The binder covers a mixed surface on a transglutaminase-like domain-containing protein from Gammaproteobacteria. Strands and loops of this target present a largely hydrophobic patch of isoleucine, tyrosine, leucine, valine and proline, and nearby helices add an aspartate and more aromatic rings.

Target sequence: MSVWHDALEIGLLPLEETGLYCDGMTYVISHLLRKGGIPHRSYIGYVKDEKHGDLVVPHCWVKLEGDGDWVIDLRLRTWLGDDDEVPHGVFQLAGWSRFTYRGQSMAGIDLDEEAVEAMTDGKLSHVKVHR

Starting design, a 79-residue minibinder: SHLEELEKYKEEHFGNAPDHDLSAPFQTKKFIQLLKEASGDNKEFIKKLNDKLMELWDAGKTYSEIFDELIELYKEFEN

Modelled complex:
């Protein structure tokens, strides 16, 4: 069942309209998840497209804690193309065997609401994260 | 020289505490871009660079260790 995950994705998609790089995007998503009390870890590393041999490095993403191996990544298509076969949004890695995500825990930063608002160019009001 | 430029960039952005710098992911991407440009976008070098990056990341190396290895890779390319 992924109704909750679909809702999370819909709530985060407005962040697509920001100018954030993958690291800034990851910091903002992590901030929102933390405010919502949603356990997660942020990662930095690489993503390999096993079909084409392409490598996106460095790349940043979020993994939800718990079962299901859920990843949040809104910036991989920037490098690999706007293609339905490239993962995007909130998704389970098991459904995307063509892609290998490898990385380490990313150091967090403390963001206050003023910083997040500035980083998102006033688009934060369109973003919704519910526990 | 390209090598001198790469080493200066590493020192300026990663010299004292690179592994805890919040800008490190962005600066890492810029450093990798500089390496590619220094090679003249050489396809063989870029392939070796990618292989080395995966190797070092998989091994849990620090940013400092990674940058040192990448500079050594570029030195081999120059020769």
């Amino acid at each position: 069942m992924s109704v909750w995950h679909d809702a999370l994705e819909i709530g985060l998609l407005p962040l697509e309209e920001t100018g954030l790089y993958c690291d800034g995007m990851t910091y903002v998503i992590s901030h929102l998840l933390r405010k919502g009390g949603i356990p997660h870890r942020s990662y930095i590393g690489y993503v390999k497209d096993e079909k084409h041999g392409d490598l996106v490095v460095p790349h940043c993403w979020v993994k939800l804690e718990g079962d299901g191996d859920w990843v949040i990544d809104l910036r991989l298509r920037t490098w690999l193309g706007d293609d339905d076969e490239v993962p995007h949004g909130v998704f389970q890695l098991a459904g995307w065997s063509r892609f290998t995500y490898r990385g380490q825990s990313m150091a967090g930063i403390d963001l206050d609401e003023e910083a997040v608002e500035a980083m998102t160019d006033g688009k934060l009001s369109h973003v919704k994260v519910h526990r | 020289s390209h090598l001198e430029e790469l080493e200066k960039y590493k020192e300026e952005h990663f010299g004292n505490a690179p592994d805890h710098d919040l800008s490190a992911p962005f600066q890492t991407k810029k450093f990798i871009q500089l390496l590619k440009e220094a090679s003249g976008d050489n396809k063989e070098f870029i392939k070796k660079l990618n292989d080395k990056l995966m190797e070092l990341w998989d091994a849990g190396k620090t940013y400092s260790e990674i940058f040192d290895e990448l500079i050594e890779l570029y030195k081999e390319f120059e020769n």

Helix 3 of the binder lies against target Tyr46, Leu55, Val57 and Pro58. Helix 2 shares the last two and reaches target Tyr21, Asp23 and Trp79, while binder Leu22, in a loop, rests on target Tyr27 and Ile109. Every structure, gain, loss and tie described here is computed rather than measured. The starting design is the first running best.

## Mutant 1: D58L

Checked in silico, D58L looks like a large downgrade. Binder Asp58, in helix 3, sits against target Tyr46 and hydrogen bonds to it. Leucine is similar in size but cannot make that bond, and the mutant has no reliable bound pose. The polar contact may help hold the helix in place.

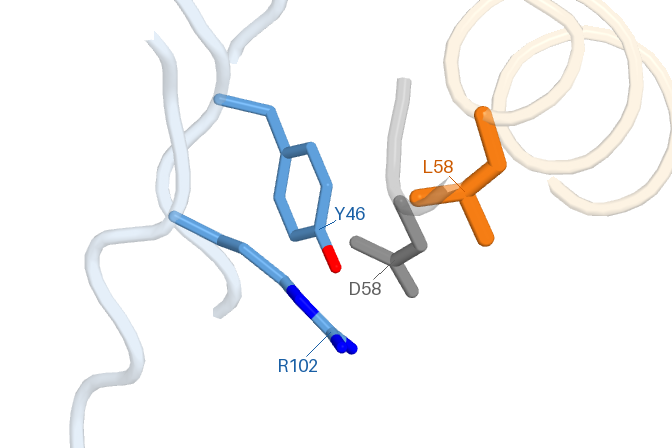
D58L beside target Tyr46 and Arg102, with the old side chain in gray, the new one in orange and target residues in blue. Only one of the repeated predictions is pictured each time, with dashes for its possible hydrogen bonds; the description keeps to bonds found in a majority of the models.

## Mutant 2: D58Y

Against the target, D58Y makes for a far worse predicted binder. Tyrosine offers a hydroxyl, but at the end of a much longer side chain, and again the binder cannot be placed with confidence. Target Tyr46 seems better served by a short carboxylate, so Asp58 stays.

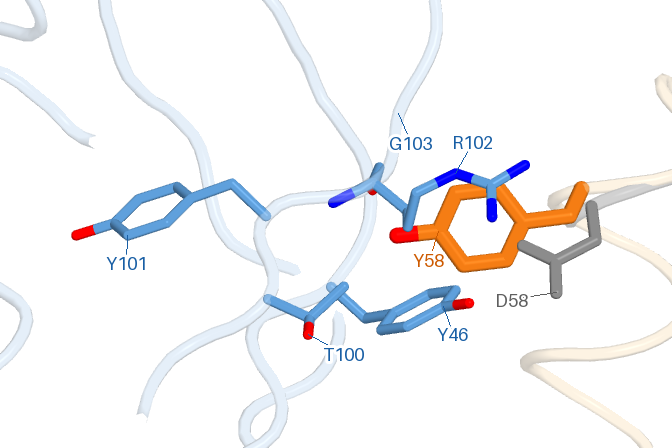
D58Y laid onto the earlier design's pose, near target Tyr46, Tyr101 and Arg102.

## Mutant 3: M54Y

The computed binding outcome for M54Y, compared with the running best, is a heavy loss. Binder Met54, one helical turn from Asp58, nestles against target Tyr46 and Leu55. With tyrosine, no dependable pose emerges. Methionine can bend to fit between neighbors, which a rigid ring may be unable to do.

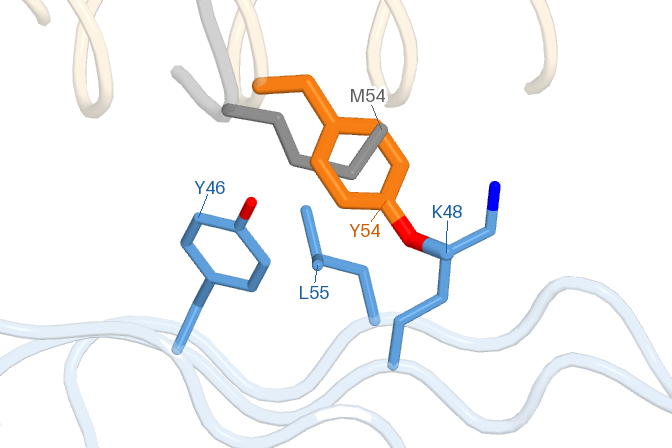
M54Y with target Tyr46, Lys48 and Leu55.

## Mutant 4: M54F

The predicted affinity of the M54F variant comes out far behind the running best. Phenylalanine lacks tyrosine's hydroxyl, yet the placement is still uncertain. This suggests that the ring itself is a poor substitute for methionine against target Tyr46 and Leu55.

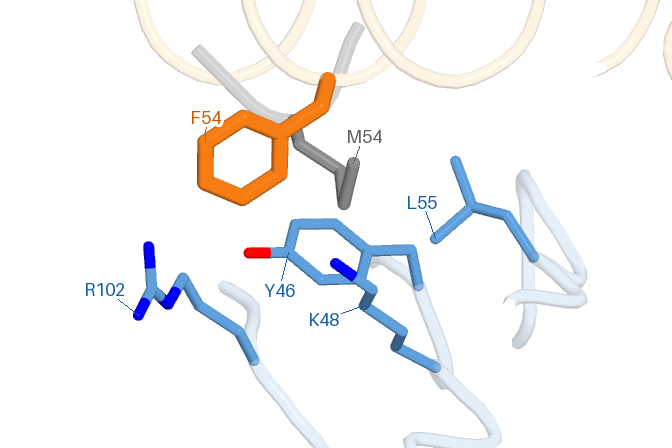
M54F with target Tyr46, Lys48, Leu55 and Arg102.

## Mutant 5: M54W

The modelled effect of M54W on binding is strongly negative. The largest aromatic side chain also gives no trustworthy pose from which to read contacts. Three rings with the same result point to a need for something slim and flexible, and the binder keeps Met54.

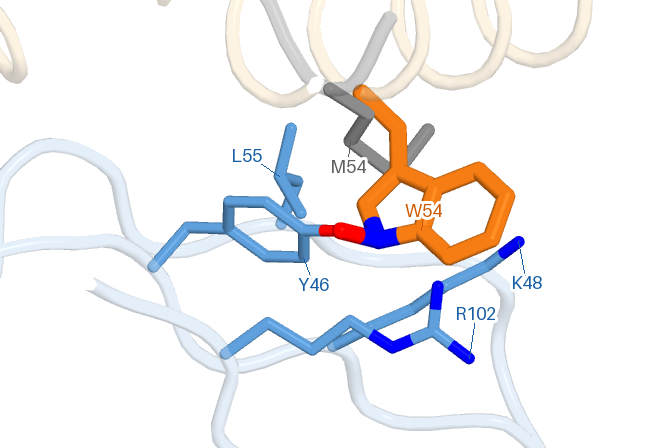
M54W near target Tyr46, Lys48, Leu55 and Arg102.

## Mutant 6: F26R

In silico, F26R looks like an upgrade. Binder Phe26, in helix 2, leans on target Tyr21. Arginine keeps that contact and adds a salt bridge to target Asp23, although binder Lys29 loses its hydrogen bond to the backbone of target Pro58.

The gain could come from the charge pair, or simply from putting a more polar side chain in partly polar surroundings. One substitution cannot separate these ideas. F26R is carried forward into the running best.

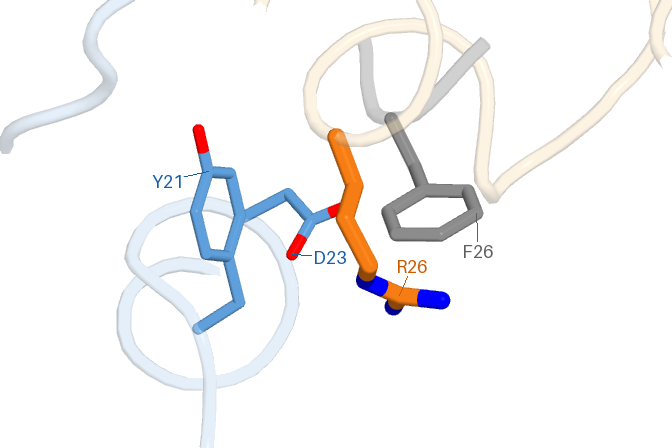
F26R with target Tyr21 and Asp23.

## Mutant 7: Y63F

Y63F is predicted to make a worse binder against the target. Binder Tyr63, in helix 4, only grazes target Ile44, and phenylalanine does the same. The contacts do not explain why removing the hydroxyl matters. Tyr63 is retained.

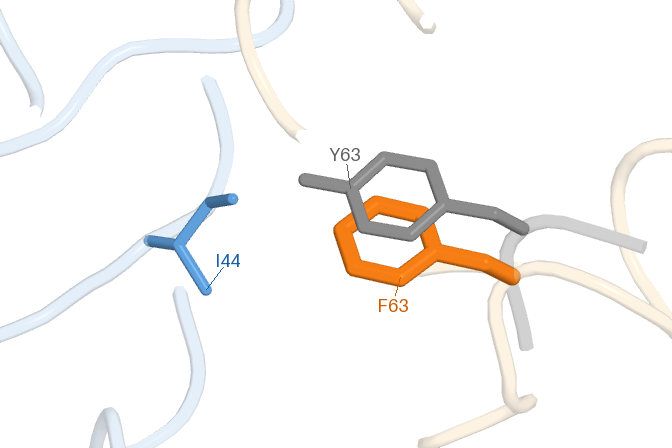
Y63F beside target Ile44.

## Mutant 8: W57K

With the running best as the point of comparison, the predicted outcome for W57K is a large loss. Binder Trp57, in helix 3, spreads across target Ile44, Gly45, Tyr46, Val57 and Pro58, whereas lysine reaches only Tyr46. Binder Leu22 also parts from target Ile109, and binder Pro25 from target Ile44.

Binder Lys29 regains its bond to the target Pro58 backbone, but that does not compensate. A thin, charged chain is probably a poor cover for this broad hydrophobic patch.

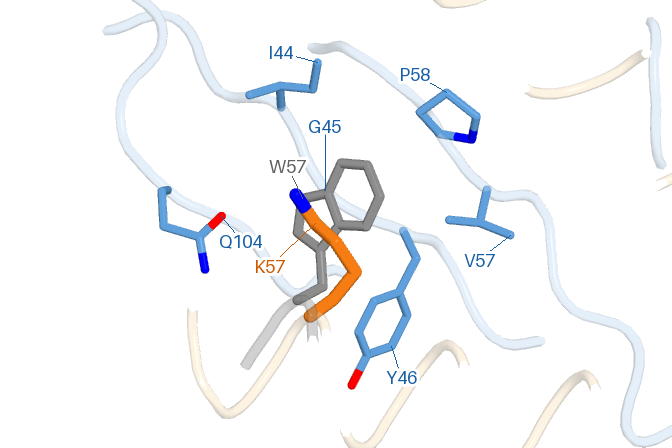
W57K with target Ile44, Gly45, Tyr46, Val57 and Pro58.

## Mutant 9: N50F

Set against the running best, the computed affinity of N50F comes out behind. Binder Asn50, in helix 3, touches target Leu55. Phenylalanine keeps that contact and adds target Asp54, so the loss comes despite wider contact. One possible cause is that a nonpolar ring beside a carboxylate displaces water without offering a hydrogen bond in return.

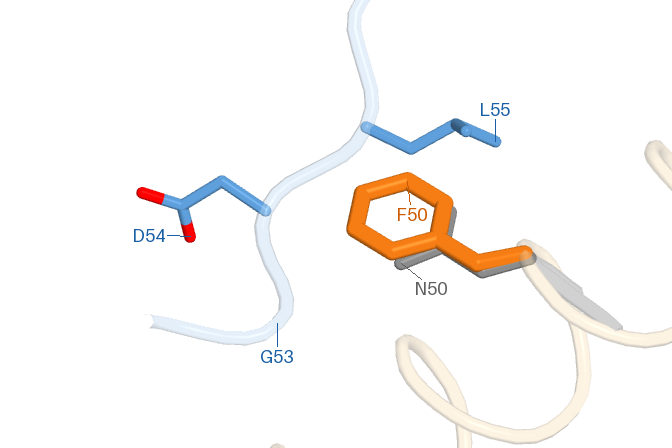
N50F near target Gly53, Asp54 and Leu55.

## Mutant 10: R26E

The expected effect of R26E on binding is roughly neutral. Glutamate gives up the salt bridge to target Asp23, stays against Tyr21 and also meets Trp79. Binder Lys29 recovers its bond to the target Pro58 backbone, while binder Leu22 and Pro25 lose target Ile109 and Ile44, respectively.

A tie after reversing the charge suggests that the salt bridge is dispensable, though the other shifts could mask its value. Arg26 remains in the running best.

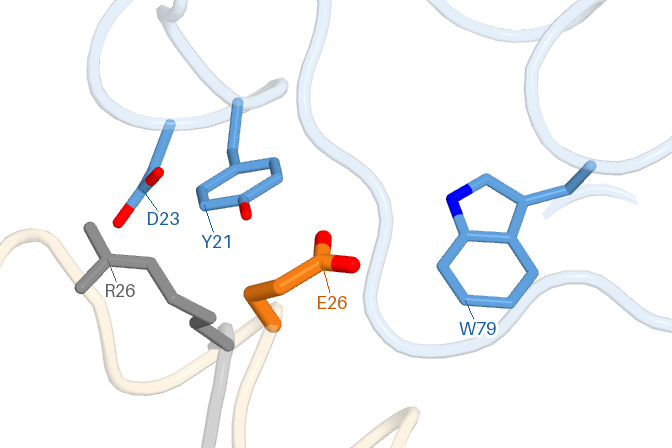
R26E with target Tyr21, Asp23 and Trp79.

## Mutant 11: K29R

Checked in silico, K29R looks like a wash. In the running best, Lys29 of helix 2 lies against target Tyr21, Pro58 and Trp79 and hydrogen bonds to the Val57 backbone. Arginine stays against both rings and bonds instead to Tyr21 and the Pro58 backbone, while binder Arg26 loses its salt bridge. Both long, positive side chains appear able to do this job, and Lys29 is kept.

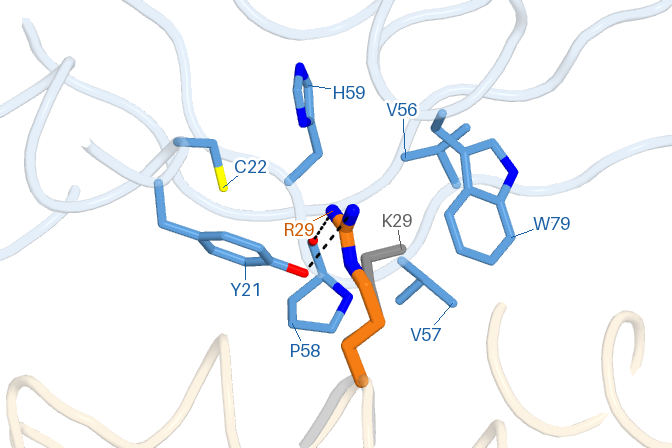
K29R among target Tyr21, Val57, Pro58 and Trp79.

## Mutant 12: R26K

Against the target, R26K makes for an essentially unchanged binder in the prediction. Lysine holds the contact with target Tyr21 but forms no salt bridge to Asp23. Elsewhere, binder Met54 picks up target Lys48, and binder Pro25 slips off target Ile44. Once more, losing the bridge carries no clear cost.

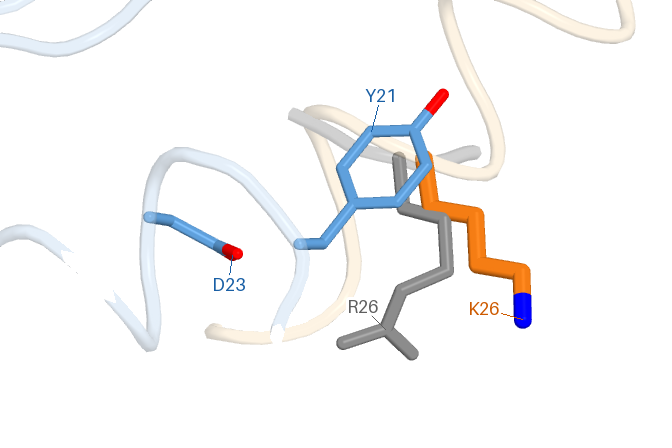
R26K beside target Tyr21 and Asp23.

## Mutant 13: K29I

The modelled binding outcome for K29I is a severe loss relative to the running best. No convincing bound arrangement is found. Isoleucine is short, branched and nonpolar, so it probably lacks what lysine and arginine share: the reach to lie along target Trp79 and a tip that donates hydrogen bonds to the target backbone.

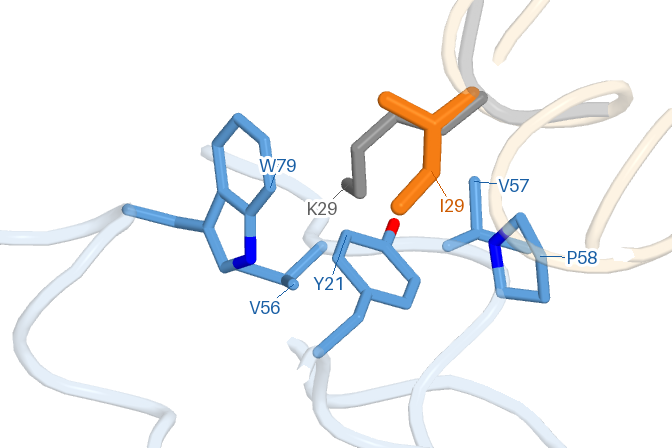
K29I laid onto the earlier design's pose, with target Tyr21, Val57, Pro58 and Trp79.

## Mutant 14: R26Y

The predicted affinity of the R26Y variant comes out about even with the running best. Tyrosine rests on target Tyr21 without a salt bridge. Glutamate, lysine and tyrosine thus all roughly match arginine, which beats phenylalanine. A reading that fits all five is that binder position 26 prefers to touch Tyr21 with a side chain ending in a polar group. Arg26 stays.

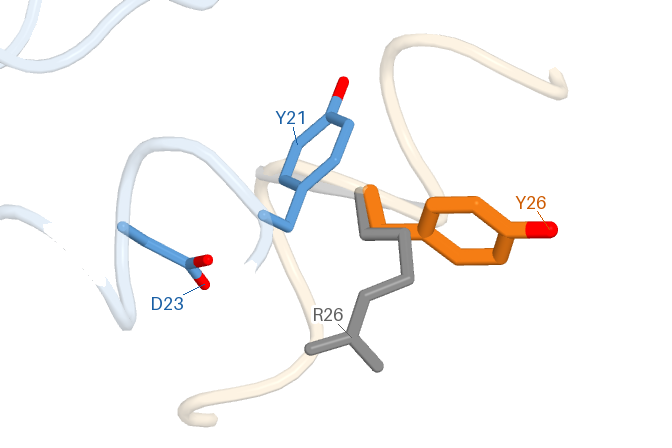
R26Y with target Tyr21 and Asp23.

## Mutant 15: W57F

The computed effect of W57F on binding is positive. Phenylalanine lets go of target Ile44 but still covers Gly45, Tyr46, Val57 and Pro58. Binder residues 57 and 58 both gain backbone hydrogen bonds to target Gln104.

The smaller ring may let helix 3 settle into a better position while keeping the patch covered. A side chain can therefore influence bonds it does not make itself. W57F joins F26R in the running best.

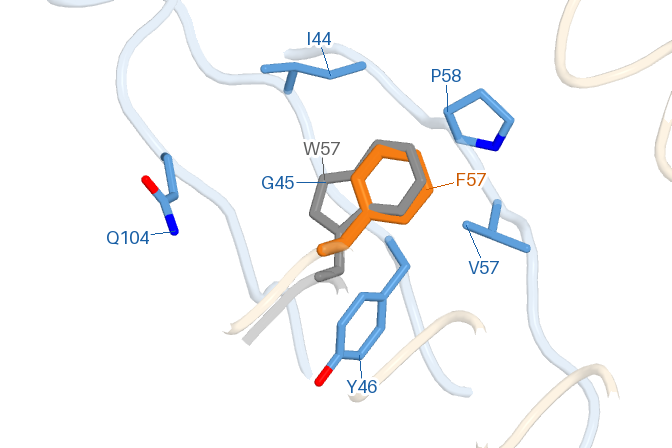
W57F among target Ile44, Gly45, Tyr46, Val57, Pro58 and Gln104.

## Mutant 16: F57N

Tested in silico, F57N looks like a downgrade. Asparagine preserves the backbone bond to target Gln104 and the contact with Tyr46, but loses Gly45, Val57 and Pro58. Binder Leu53 also leaves target Val57, binder Pro25 leaves target Cys60, and the backbone of binder Leu22 no longer bonds to target Tyr27. Together with the lysine result, this implies that position 57 needs a broad nonpolar face.

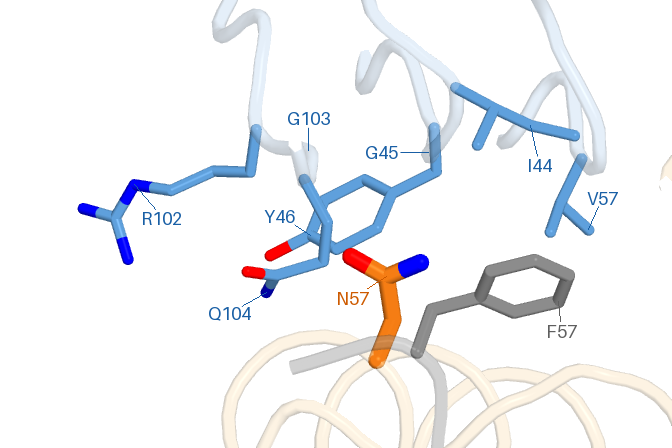
F57N near target Gly45, Tyr46, Val57 and Gln104.

## Mutant 17: P25V

Against the target, P25V makes for a better predicted binder. Binder Pro25, in helix 2, contacts target Asp23, Ile44 and Cys60. Valine sits against Cys22, Asp23 and Pro58, and its backbone hydrogen bonds to Asp23. Proline has no backbone amide hydrogen to donate, so freeing that group is a plausible source of the gain.

Other contacts shift too, and may contribute. Binder Leu22 trades target Ile109 for Met119 and loses its backbone bond to Tyr27. Binder Lys29 bonds to the target Pro58 backbone, and binder Tyr63 closes onto target Ile44. P25V is carried forward.

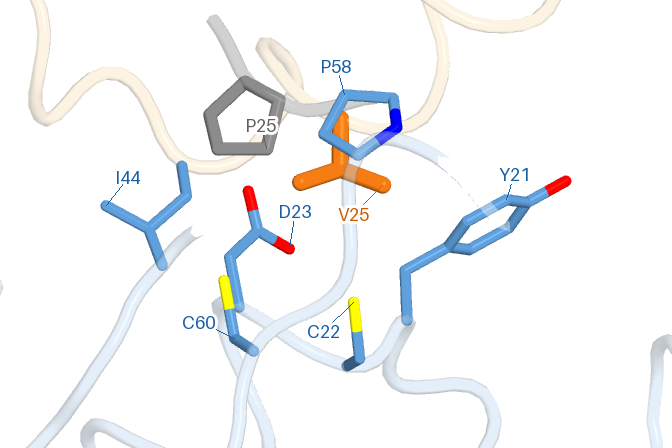
P25V with target Cys22, Asp23, Ile44, Pro58 and Cys60.

## Mutant 18: D21R

Compared with the running best, the predicted binding outcome for D21R is a wash. Binder Asp21, in a loop, hardly reaches target Asp23, and arginine lies against target Ile109 instead. The added contact brings no clear benefit, perhaps because this position is peripheral. Asp21 is kept.

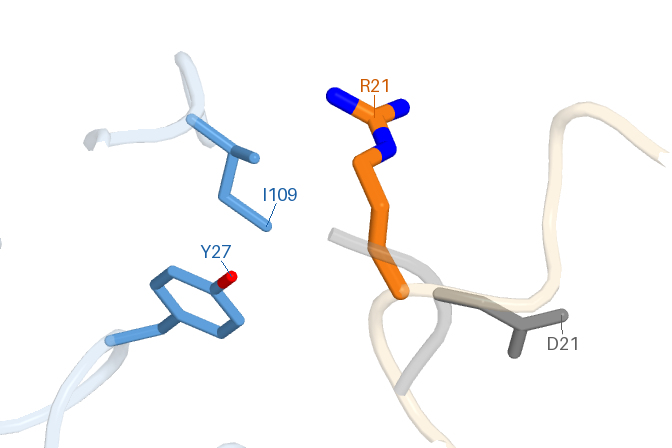
D21R near target Tyr27 and Ile109.

## The overall best design

The best design of the series is P25V+F26R+W57F. It is predicted to bind far better than the start, and its interface is modelled with confidence.

Final sequence: SHLEELEKYKEEHFGNAPDHDLSAVRQTKKFIQLLKEASGDNKEFIKKLNDKLMELFDAGKTYSEIFDELIELYKEFEN

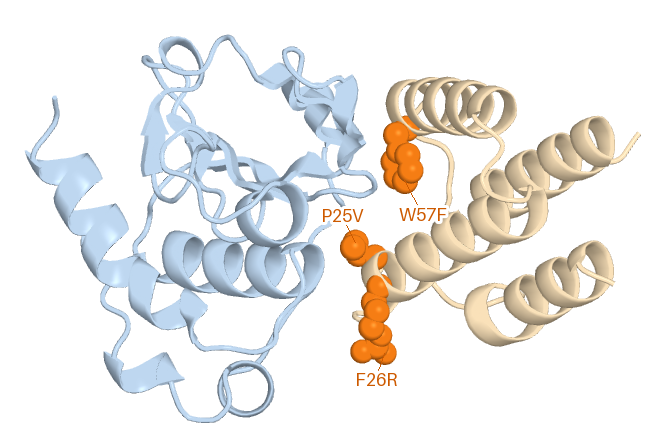
The whole final complex, with the target in pale blue, the binder in pale orange and the side chains of P25V+F26R+W57F as orange spheres.

## What this target wants

On binder helix 3, the predictions favor an aromatic ring at position 57 over target Ile44, Gly45, Tyr46, Val57 and Pro58, with phenylalanine ahead of tryptophan. They favor flexible methionine at 54 and aspartate at 58, which in the final model hydrogen bonds to target Tyr46 and forms a salt bridge with target Arg102.

On helix 2, they favor valine over proline at 25, where the backbone can bond to target Asp23. Position 29 suits a long hydrogen bond donor, either lysine or arginine. Position 26 accepts varied side chains with polar ends against target Tyr21, and the final model has no salt bridge there. Binder Leu22, Thr28, Ile32 and Leu53 also line the interface, but their preferences are untested.

The changes to avoid, by these predictions, are aromatic rings at binder position 54, leucine or tyrosine at 58, lysine or asparagine at 57, isoleucine at 29, and phenylalanine at 50 or 63. Overall, the models favor a well-fitted hydrophobic center flanked by hydrogen bonds, and extra bulk alone does not help.